Mutations in a minibinder designed against a Streptomyces anti-anti-sigma factor

The starting design is an 88-residue helical minibinder that rests its first and third helices against an anti-anti-sigma factor from an unclassified Streptomyces. All structures and binding outcomes here come from computation, not measurement.

Target sequence: MTDAPPARILRLSSTLIGPDALKITVRGELDVDSAPEFQDAVAEQLTAHAGLRSLHVDCGGLALCDSMGLSALLMVHRRTSTLGVRLHLEERPPALDRLLTVTGTLEHLTAPPVPPRLPLH

Starting binder sequence: HRFRKGMSEEELLRAILEYFKRVDIRIMRRMLRRVKEAGSKEARELFEEFVEAMEKAKSLDESDRIFSEFVPKAVELIEEAEREEAEQ

Predicted structure:
Amino acid sequence: MTDAPPARILRLSSTLIGPDALKITVRGELDVDSAPEFQDAVAEQLTAHAGLRSLHVDCGGLALCDSMGLSALLMVHRRTSTLGVRLHLEERPPALDRLLTVTGTLEHLTAPPVPPRLPLH
Amino acid sequence: HRFRKGMSEEELLRAILEYFKRVDIRIMRRMLRRVKEAGSKEARELFEEFVEAMEKAKSLDESDRIFSEFVPKAVELIEEAEREEAEQ
């Protein structure tokens, strides 16, 4: 009881929800202190599960996402796009939706990946 | 899967890097668009600095670090503009 992490501490768990779909559940605060941990955890899961077609981030337990949290989400989207993995940000709290809307990043973070356009044909 | 047959590995990696630099620039342009259109010199200067830094990036890891540095700066300018609108 006294050793339980504060509610604000980032907690991550992952589970396969299909043969090529992974769900990562995020609880706590995503900010300057926790953004590297989140990015590292996602990178580890993507490496451990080669061949994923989709990554589902359940944001329902996210208590805070500030500008560093936004950076982390954009970086995760970059990594999934590089691998051809579709990112799904699910159960987004209203505060996260507002941040994504006012920054103009919602469409980018929720669009399907676009393959790189190569200069040679 | 997403790359054409016939390119060397080095050519493919460079093409991927240049593609994502352009994606990052497009995102930052979109983030700062409203604040720049409102006349913010700080937003214009921040965007120009970002583009210059991204054009120099030589790896996806480097471009990721640049983007992570600049996103909070952009959000600060956006939030300042939002606060000023709310006070009207």

The binder's third helix lays Phe67, Val71, Pro72 and Val75 along the target helix running from Ser67 to Met75. Binder Asp24 and Asp64 form salt bridges with target Arg78, which binder Phe20 and Ser63 also contact. Binder Ile27, Arg30, Met31, Ile78 and Glu82 cover the target stretch from Val102 to His108, while the binder's N-terminal loop meets the target's tail at Pro116 and Leu118. Mutations are always in the binder, and each mutant is compared with the current lead, initially the starting design.

The first mutant changes isoleucine 27 to asparagine and methionine 31 to serine. Relative to the current lead, this is predicted to strongly disfavor complex formation. Ile27 lies against target His108, and Met31 against target Thr103 and Thr105. With polar replacements the binder has no reliable placement, suggesting that this patch needs nonpolar cover.

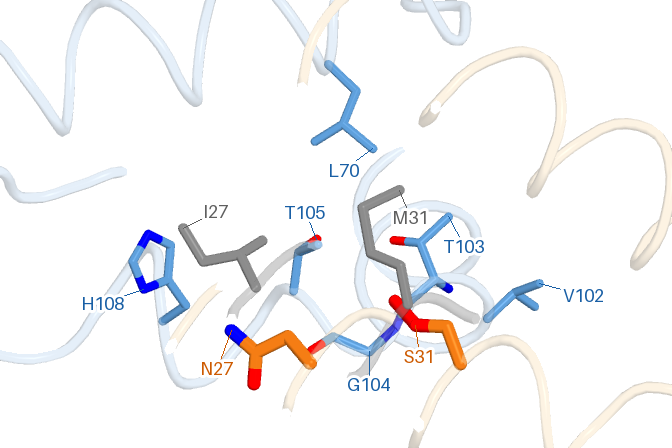
Methionine 31 to serine and isoleucine 27 to asparagine near target Thr103, Thr105 and His108, with old side chains gray, new ones orange and target residues blue. Only one of the repeated predictions is pictured each time, with dashes for its possible hydrogen bonds; only those that persist from model to model count as bonds in the text.

With phenylalanine 20 to asparagine and valine 71 to isoleucine, the mutant is predicted, all told, to bind more strongly. Asn20 keeps contact with target Arg78 but gives up Ser81 and Thr82. Ile71 meets the same target residues as valine, Leu70, Ser71 and Leu74, perhaps filling the space better. Binder Arg34 gains a hold on target Val102 through Gly104, while binder Ser63 loses its hydrogen bond. Neither mutation can be credited alone, and both are carried forward.

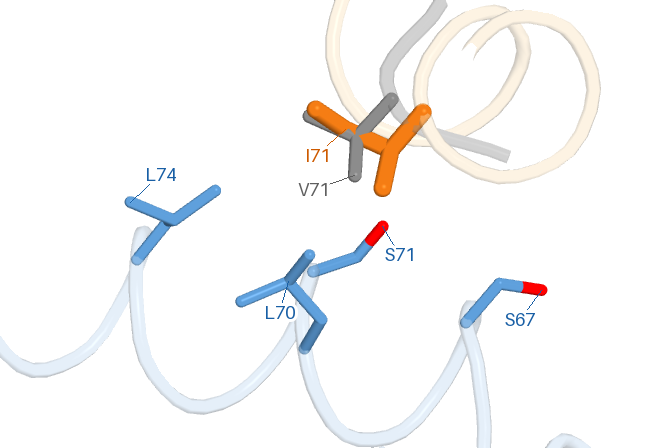
Valine 71 to isoleucine beside target Leu70, Ser71 and Leu74.

For isoleucine 27 to arginine with phenylalanine 67 to leucine, we would expect binding to be far weaker than the current lead's. Both original residues touch target Leu74, with Ile27 also reaching His108 and Phe67 reaching Met75. The mutant's position is uncertain, possibly because it brings a charge and a smaller side chain to a hydrophobic surface.

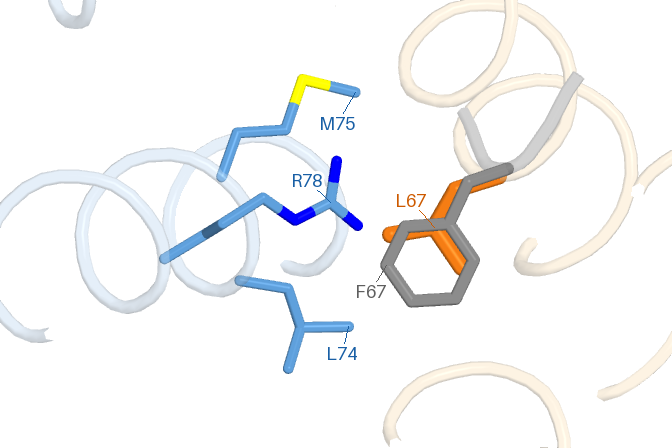
Phenylalanine 67 to leucine beside target Leu74, Met75 and Arg78.

Changing arginine 34 to phenylalanine and glutamate 82 to glutamine is predicted to greatly disfavor the complex. Arg34 hydrogen bonds to the backbone of target Thr101 and Val102; phenylalanine stays against this region but cannot donate such bonds. Gln82 loses the salt bridge to target Arg98 and only grazes Val102. A new contact between binder Ile16 and target Thr82 apparently does not compensate.

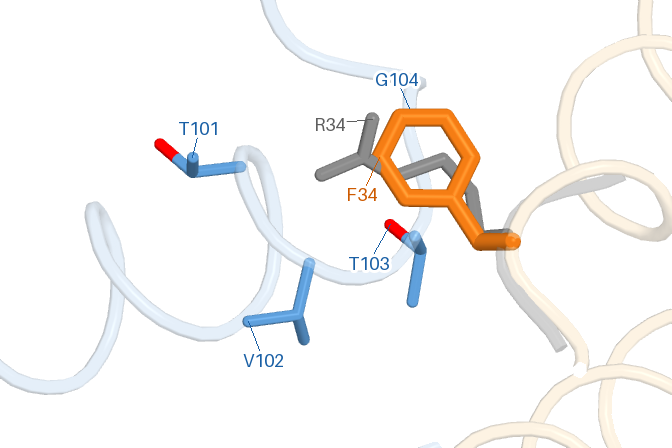
Arginine 34 to phenylalanine beside target Thr101 through Gly104.

The mutant carrying arginine 34 to histidine and aspartate 64 to proline is computed to bind much more weakly. His34 touches target Thr103 and Gly104 but makes no backbone hydrogen bonds, perhaps for lack of reach. Pro64 abandons both target Met75 and the salt bridge to Arg78, and may also distort its own helix.

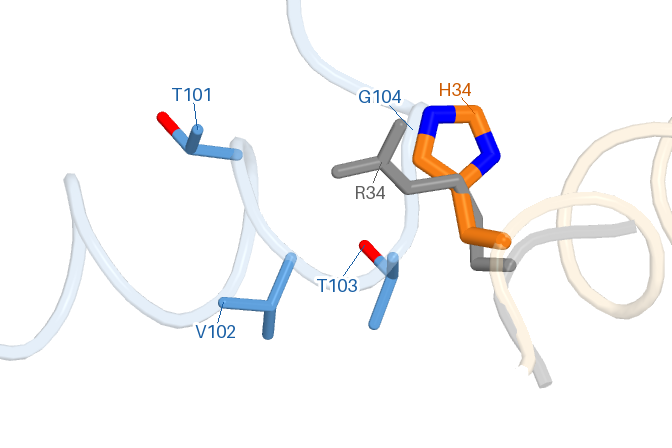
Arginine 34 to histidine beside target Thr101 through Gly104.

For isoleucine 71 to alanine with isoleucine 78 to phenylalanine, expected binding falls far below the current lead's, and no dependable bound arrangement emerges. Alanine probably leaves a gap against target Leu70, Ser71 and Leu74, while phenylalanine may crowd target Thr103, which Ile78 normally touches.

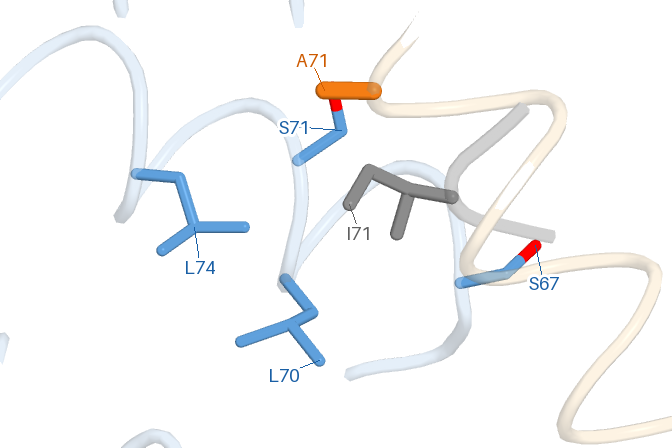
Isoleucine 71 to alanine beside target Leu70, Ser71 and Leu74.

Relative to the current lead, methionine 31 to lysine with glutamate 82 to aspartate is predicted to heavily disfavor association. The mutant cannot be placed with confidence. Lysine would put a charge where Met31 covers target Thr103 and Thr105, and aspartate may be too short to match Glu82's contacts with target Arg98 and Val102.

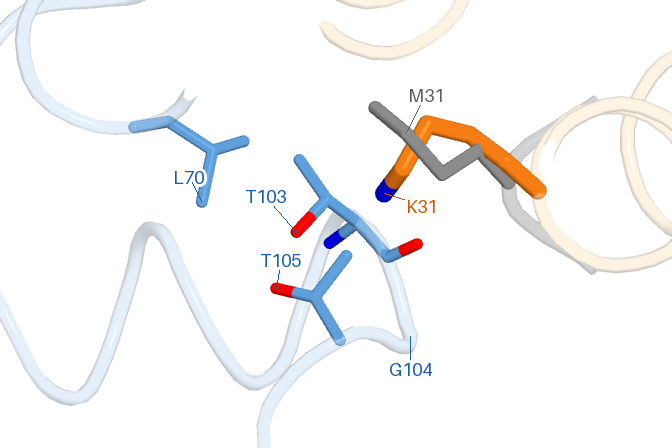
Methionine 31 to lysine near target Thr103 and Thr105, with the mutant laid onto the earlier design's pose.

With arginine 34 to valine and glutamate 82 to threonine, the mutant is predicted overall to bind more weakly. Val34 merely brushes target Val102 through Gly104, without the backbone hydrogen bonds, and Thr82 of the binder has no lasting contact. Binder Ile27 picks up target Thr105, but the contacts do not clearly explain why this setback is milder than with phenylalanine and glutamine.

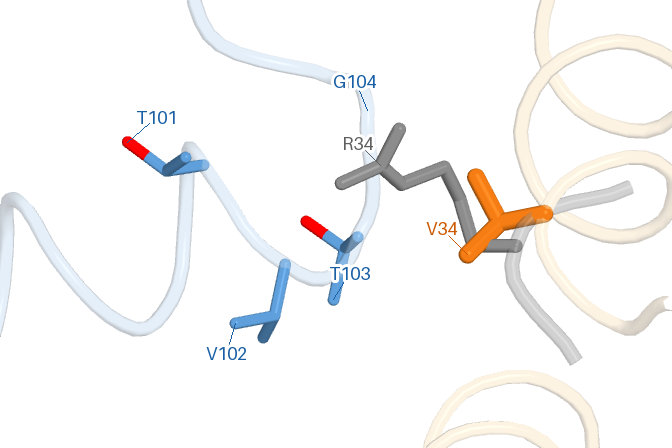
Arginine 34 to valine beside target Thr101 through Gly104.

For phenylalanine 3 to isoleucine with proline 72 to leucine, we would expect weaker binding than the current lead's. Binder position 3 has no persistent contact before or after, and Leu72 touches target Ser67 and Met68 as proline does. Binder Arg34, however, loses its hold on target Val102 through Gly104, so the mutations may shift how the binder sits.

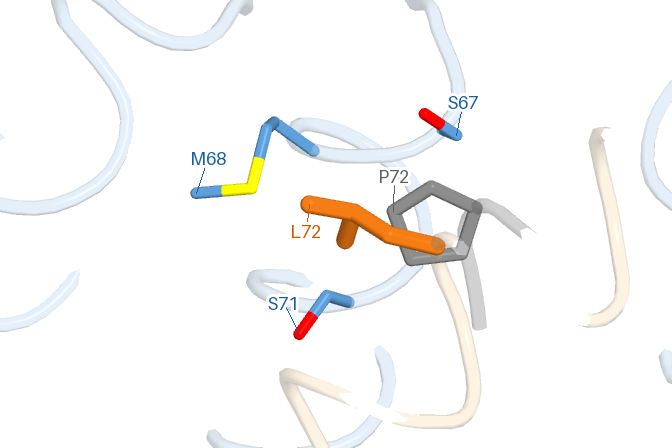
Proline 72 to leucine beside target Ser67, Met68 and Ser71.

Pairing phenylalanine 3 to isoleucine with valine 75 to alanine is predicted to disfavor complex formation. Ile3 again stays clear of the target, and Ala75 still touches target Ser67, though with less nonpolar bulk. Binder Tyr19 and Glu76 gain hydrogen bonds to the target's Val114 backbone and Ser67, respectively, so the contacts do not account for the decline.

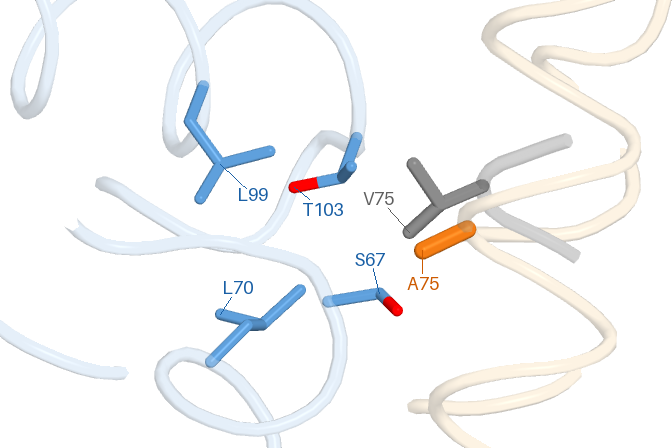
Valine 75 to alanine near target Ser67, Leu70, Leu99 and Thr103.

The mutant with serine 68 to arginine and valine 75 to isoleucine is, on balance, modelled as a weaker binder. Where serine only skims the target, Arg68 hydrogen bonds to its Gln39 and lies against its Met75. Ile75 adds target Leu70 to Ser67. Yet binder Met31 and Arg34 both leave target Thr103, suggesting that extra bulk on the third helix may displace the first.

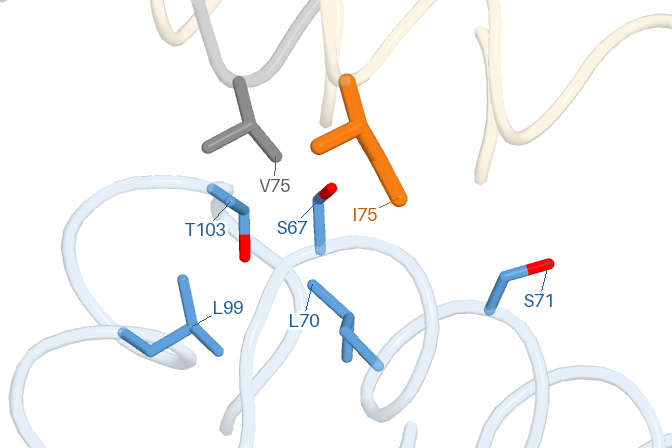
Valine 75 to isoleucine near target Ser67, Leu70, Ser71 and Thr103.

For lysine 5 to glutamate with aspartate 24 to leucine, expected binding is much weaker than the current lead's. Binder position 5 makes no sustained contact in either form. Leu24 forfeits the salt bridge to target Arg78 and finds no other partner, making it the likelier cause, although the mutations are not tested separately.

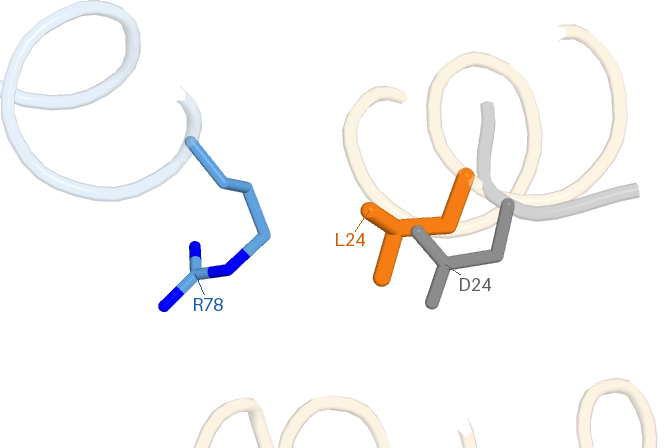
Aspartate 24 to leucine beside target Arg78.

Against the current lead, arginine 34 to leucine with isoleucine 71 to methionine is predicted to sharply disfavor the complex. Leu34 keeps only target Thr103, losing the backbone hydrogen bonds, and Met71 holds target Ser71 and Leu74 but not Leu70. Binder Met31 and Pro72 also shed contacts. Gains near target Arg78 and Thr82 appear insufficient to offset this looser fit.

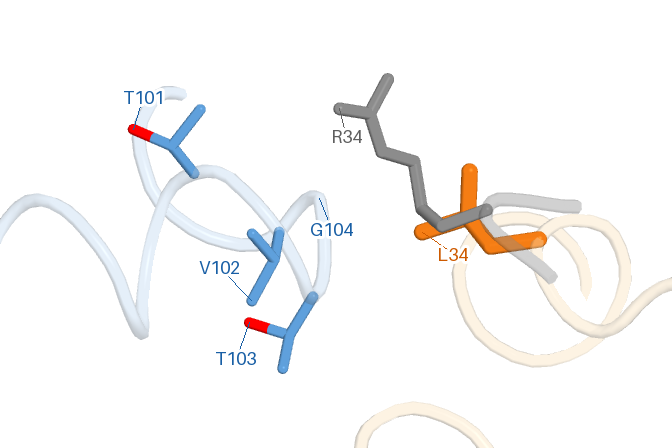
Arginine 34 to leucine beside target Thr101 through Gly104.

With aspartate 64 to serine and phenylalanine 67 to tyrosine, the mutant is computed to bind far more weakly. Ser64 trades the salt bridge with target Arg78 for a hydrogen bond and loses target Met75. Tyr67 retains target Leu74 and Met75 and extends to Arg78, which binder Ser63 also engages. Neutral partners may be poor substitutes for a carboxylate here.

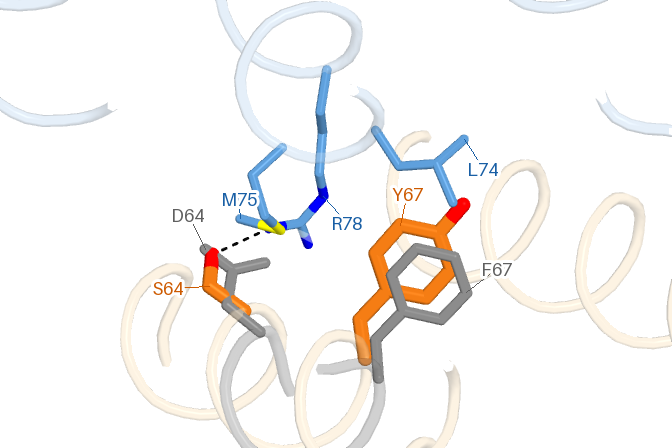
Phenylalanine 67 to tyrosine and aspartate 64 to serine beside target Leu74, Met75 and Arg78.

For phenylalanine 67 to tyrosine with isoleucine 78 to asparagine, we would expect much weaker binding than the current lead's. Tyr67 again reaches target Arg78. Asn78 still touches target Thr103, but with a polar group, and binder Arg34 slips off target Thr103 and Gly104. The tyrosine hydroxyl may be awkward to bury, though both mutants bearing it have another plausible liability.

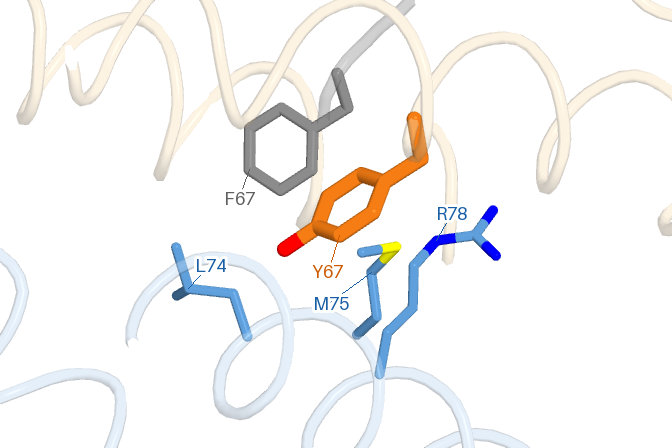
Phenylalanine 67 to tyrosine beside target Leu74, Met75 and Arg78.

Relative to the current lead, alanine 15 to valine with isoleucine 16 to glutamate is predicted to favor complex formation. Neither original residue holds a stable contact, and nor does Val15. Glu16, however, lies against target Arg117 and forms a salt bridge with it. That charge pairing plausibly explains the gain, though it is not isolated, and both mutations are kept.

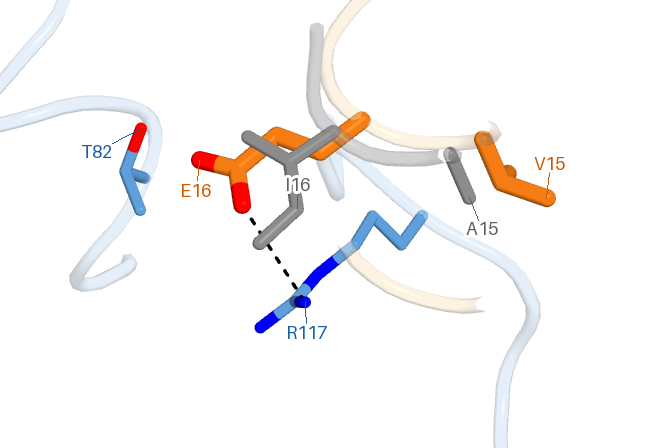
Isoleucine 16 to glutamate and alanine 15 to valine near target Thr82 and Arg117.

The mutant with methionine 7 to tyrosine and arginine 30 to isoleucine is predicted, all told, to bind more strongly. Met7 scarcely reaches target Leu118, whereas Tyr7 lies against target Leu118, Pro119 and His121 and hydrogen bonds to the Pro119 backbone. Binder Tyr19 gains hydrogen bonds to target Ser81 and the Val114 backbone. A firmer grip on the tail may outweigh the losses: Ile30 gives up a salt bridge to target Glu107, and binder Ile71 leaves target Leu70 and Leu74. Both mutations are retained.

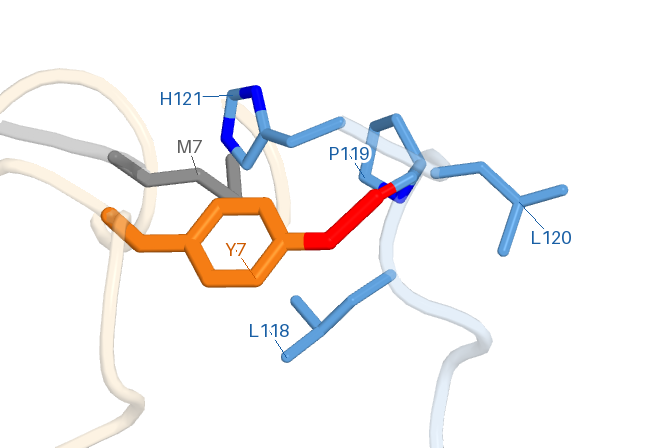
Methionine 7 to tyrosine beside target Leu118 through His121, with the old binder laid onto the new pose.

This mutant is the best design overall, with a confidently modelled interface and predicted binding far stronger than the starting design's. It carries Tyr7, Val15, Glu16, Asn20, Ile30 and Ile71.

Final binder sequence: HRFRKGYSEEELLRVELEYNKRVDIRIMRIMLRRVKEAGSKEARELFEEFVEAMEKAKSLDESDRIFSEFIPKAVELIEEAEREEAEQ

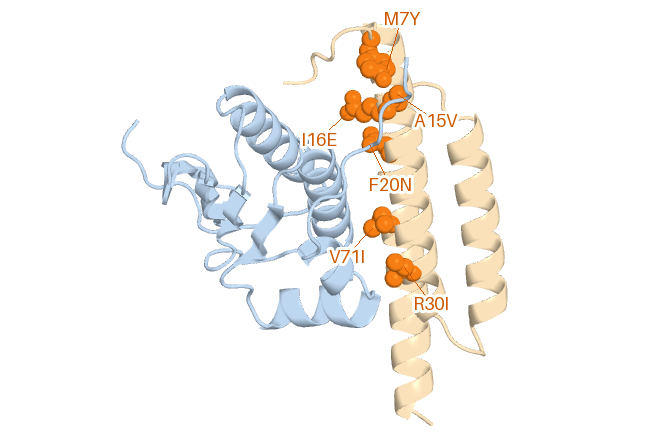
The whole final complex, with the target pale blue, the binder pale orange and side chains that differ from the start as orange spheres.

Because mutations come in pairs, preferences at single positions remain inferences. The predictions favor a binder that offers target Arg78 carboxylates from Asp24 and Asp64, and the backbone of target Thr101 and Val102 a long hydrogen bond donor, Arg34. They favor nonpolar Ile27, Met31 and Ile78 over the target surface around Thr103, with Glu82 alongside. Along the target helix from Ser67 to Met75, they favor the binder's Phe67, Ile71, Pro72 and Val75, where neither larger nor smaller replacements improve on these residues in the combinations tried.

For the target's tail, the predictions favor aromatic side chains that also hydrogen bond, as binder Tyr7 and Tyr19 do, with binder Val15 contacting target Pro116, Leu118 and Pro119 in the final model. An acid at binder position 16 may help, although its salt bridge is absent from that model. The changes to avoid are neutralizing the acids beside target Arg78, replacing binder Arg34, putting polar or charged groups in place of the nonpolar residues around target Thr103, and adding bulk that unseats contacts elsewhere.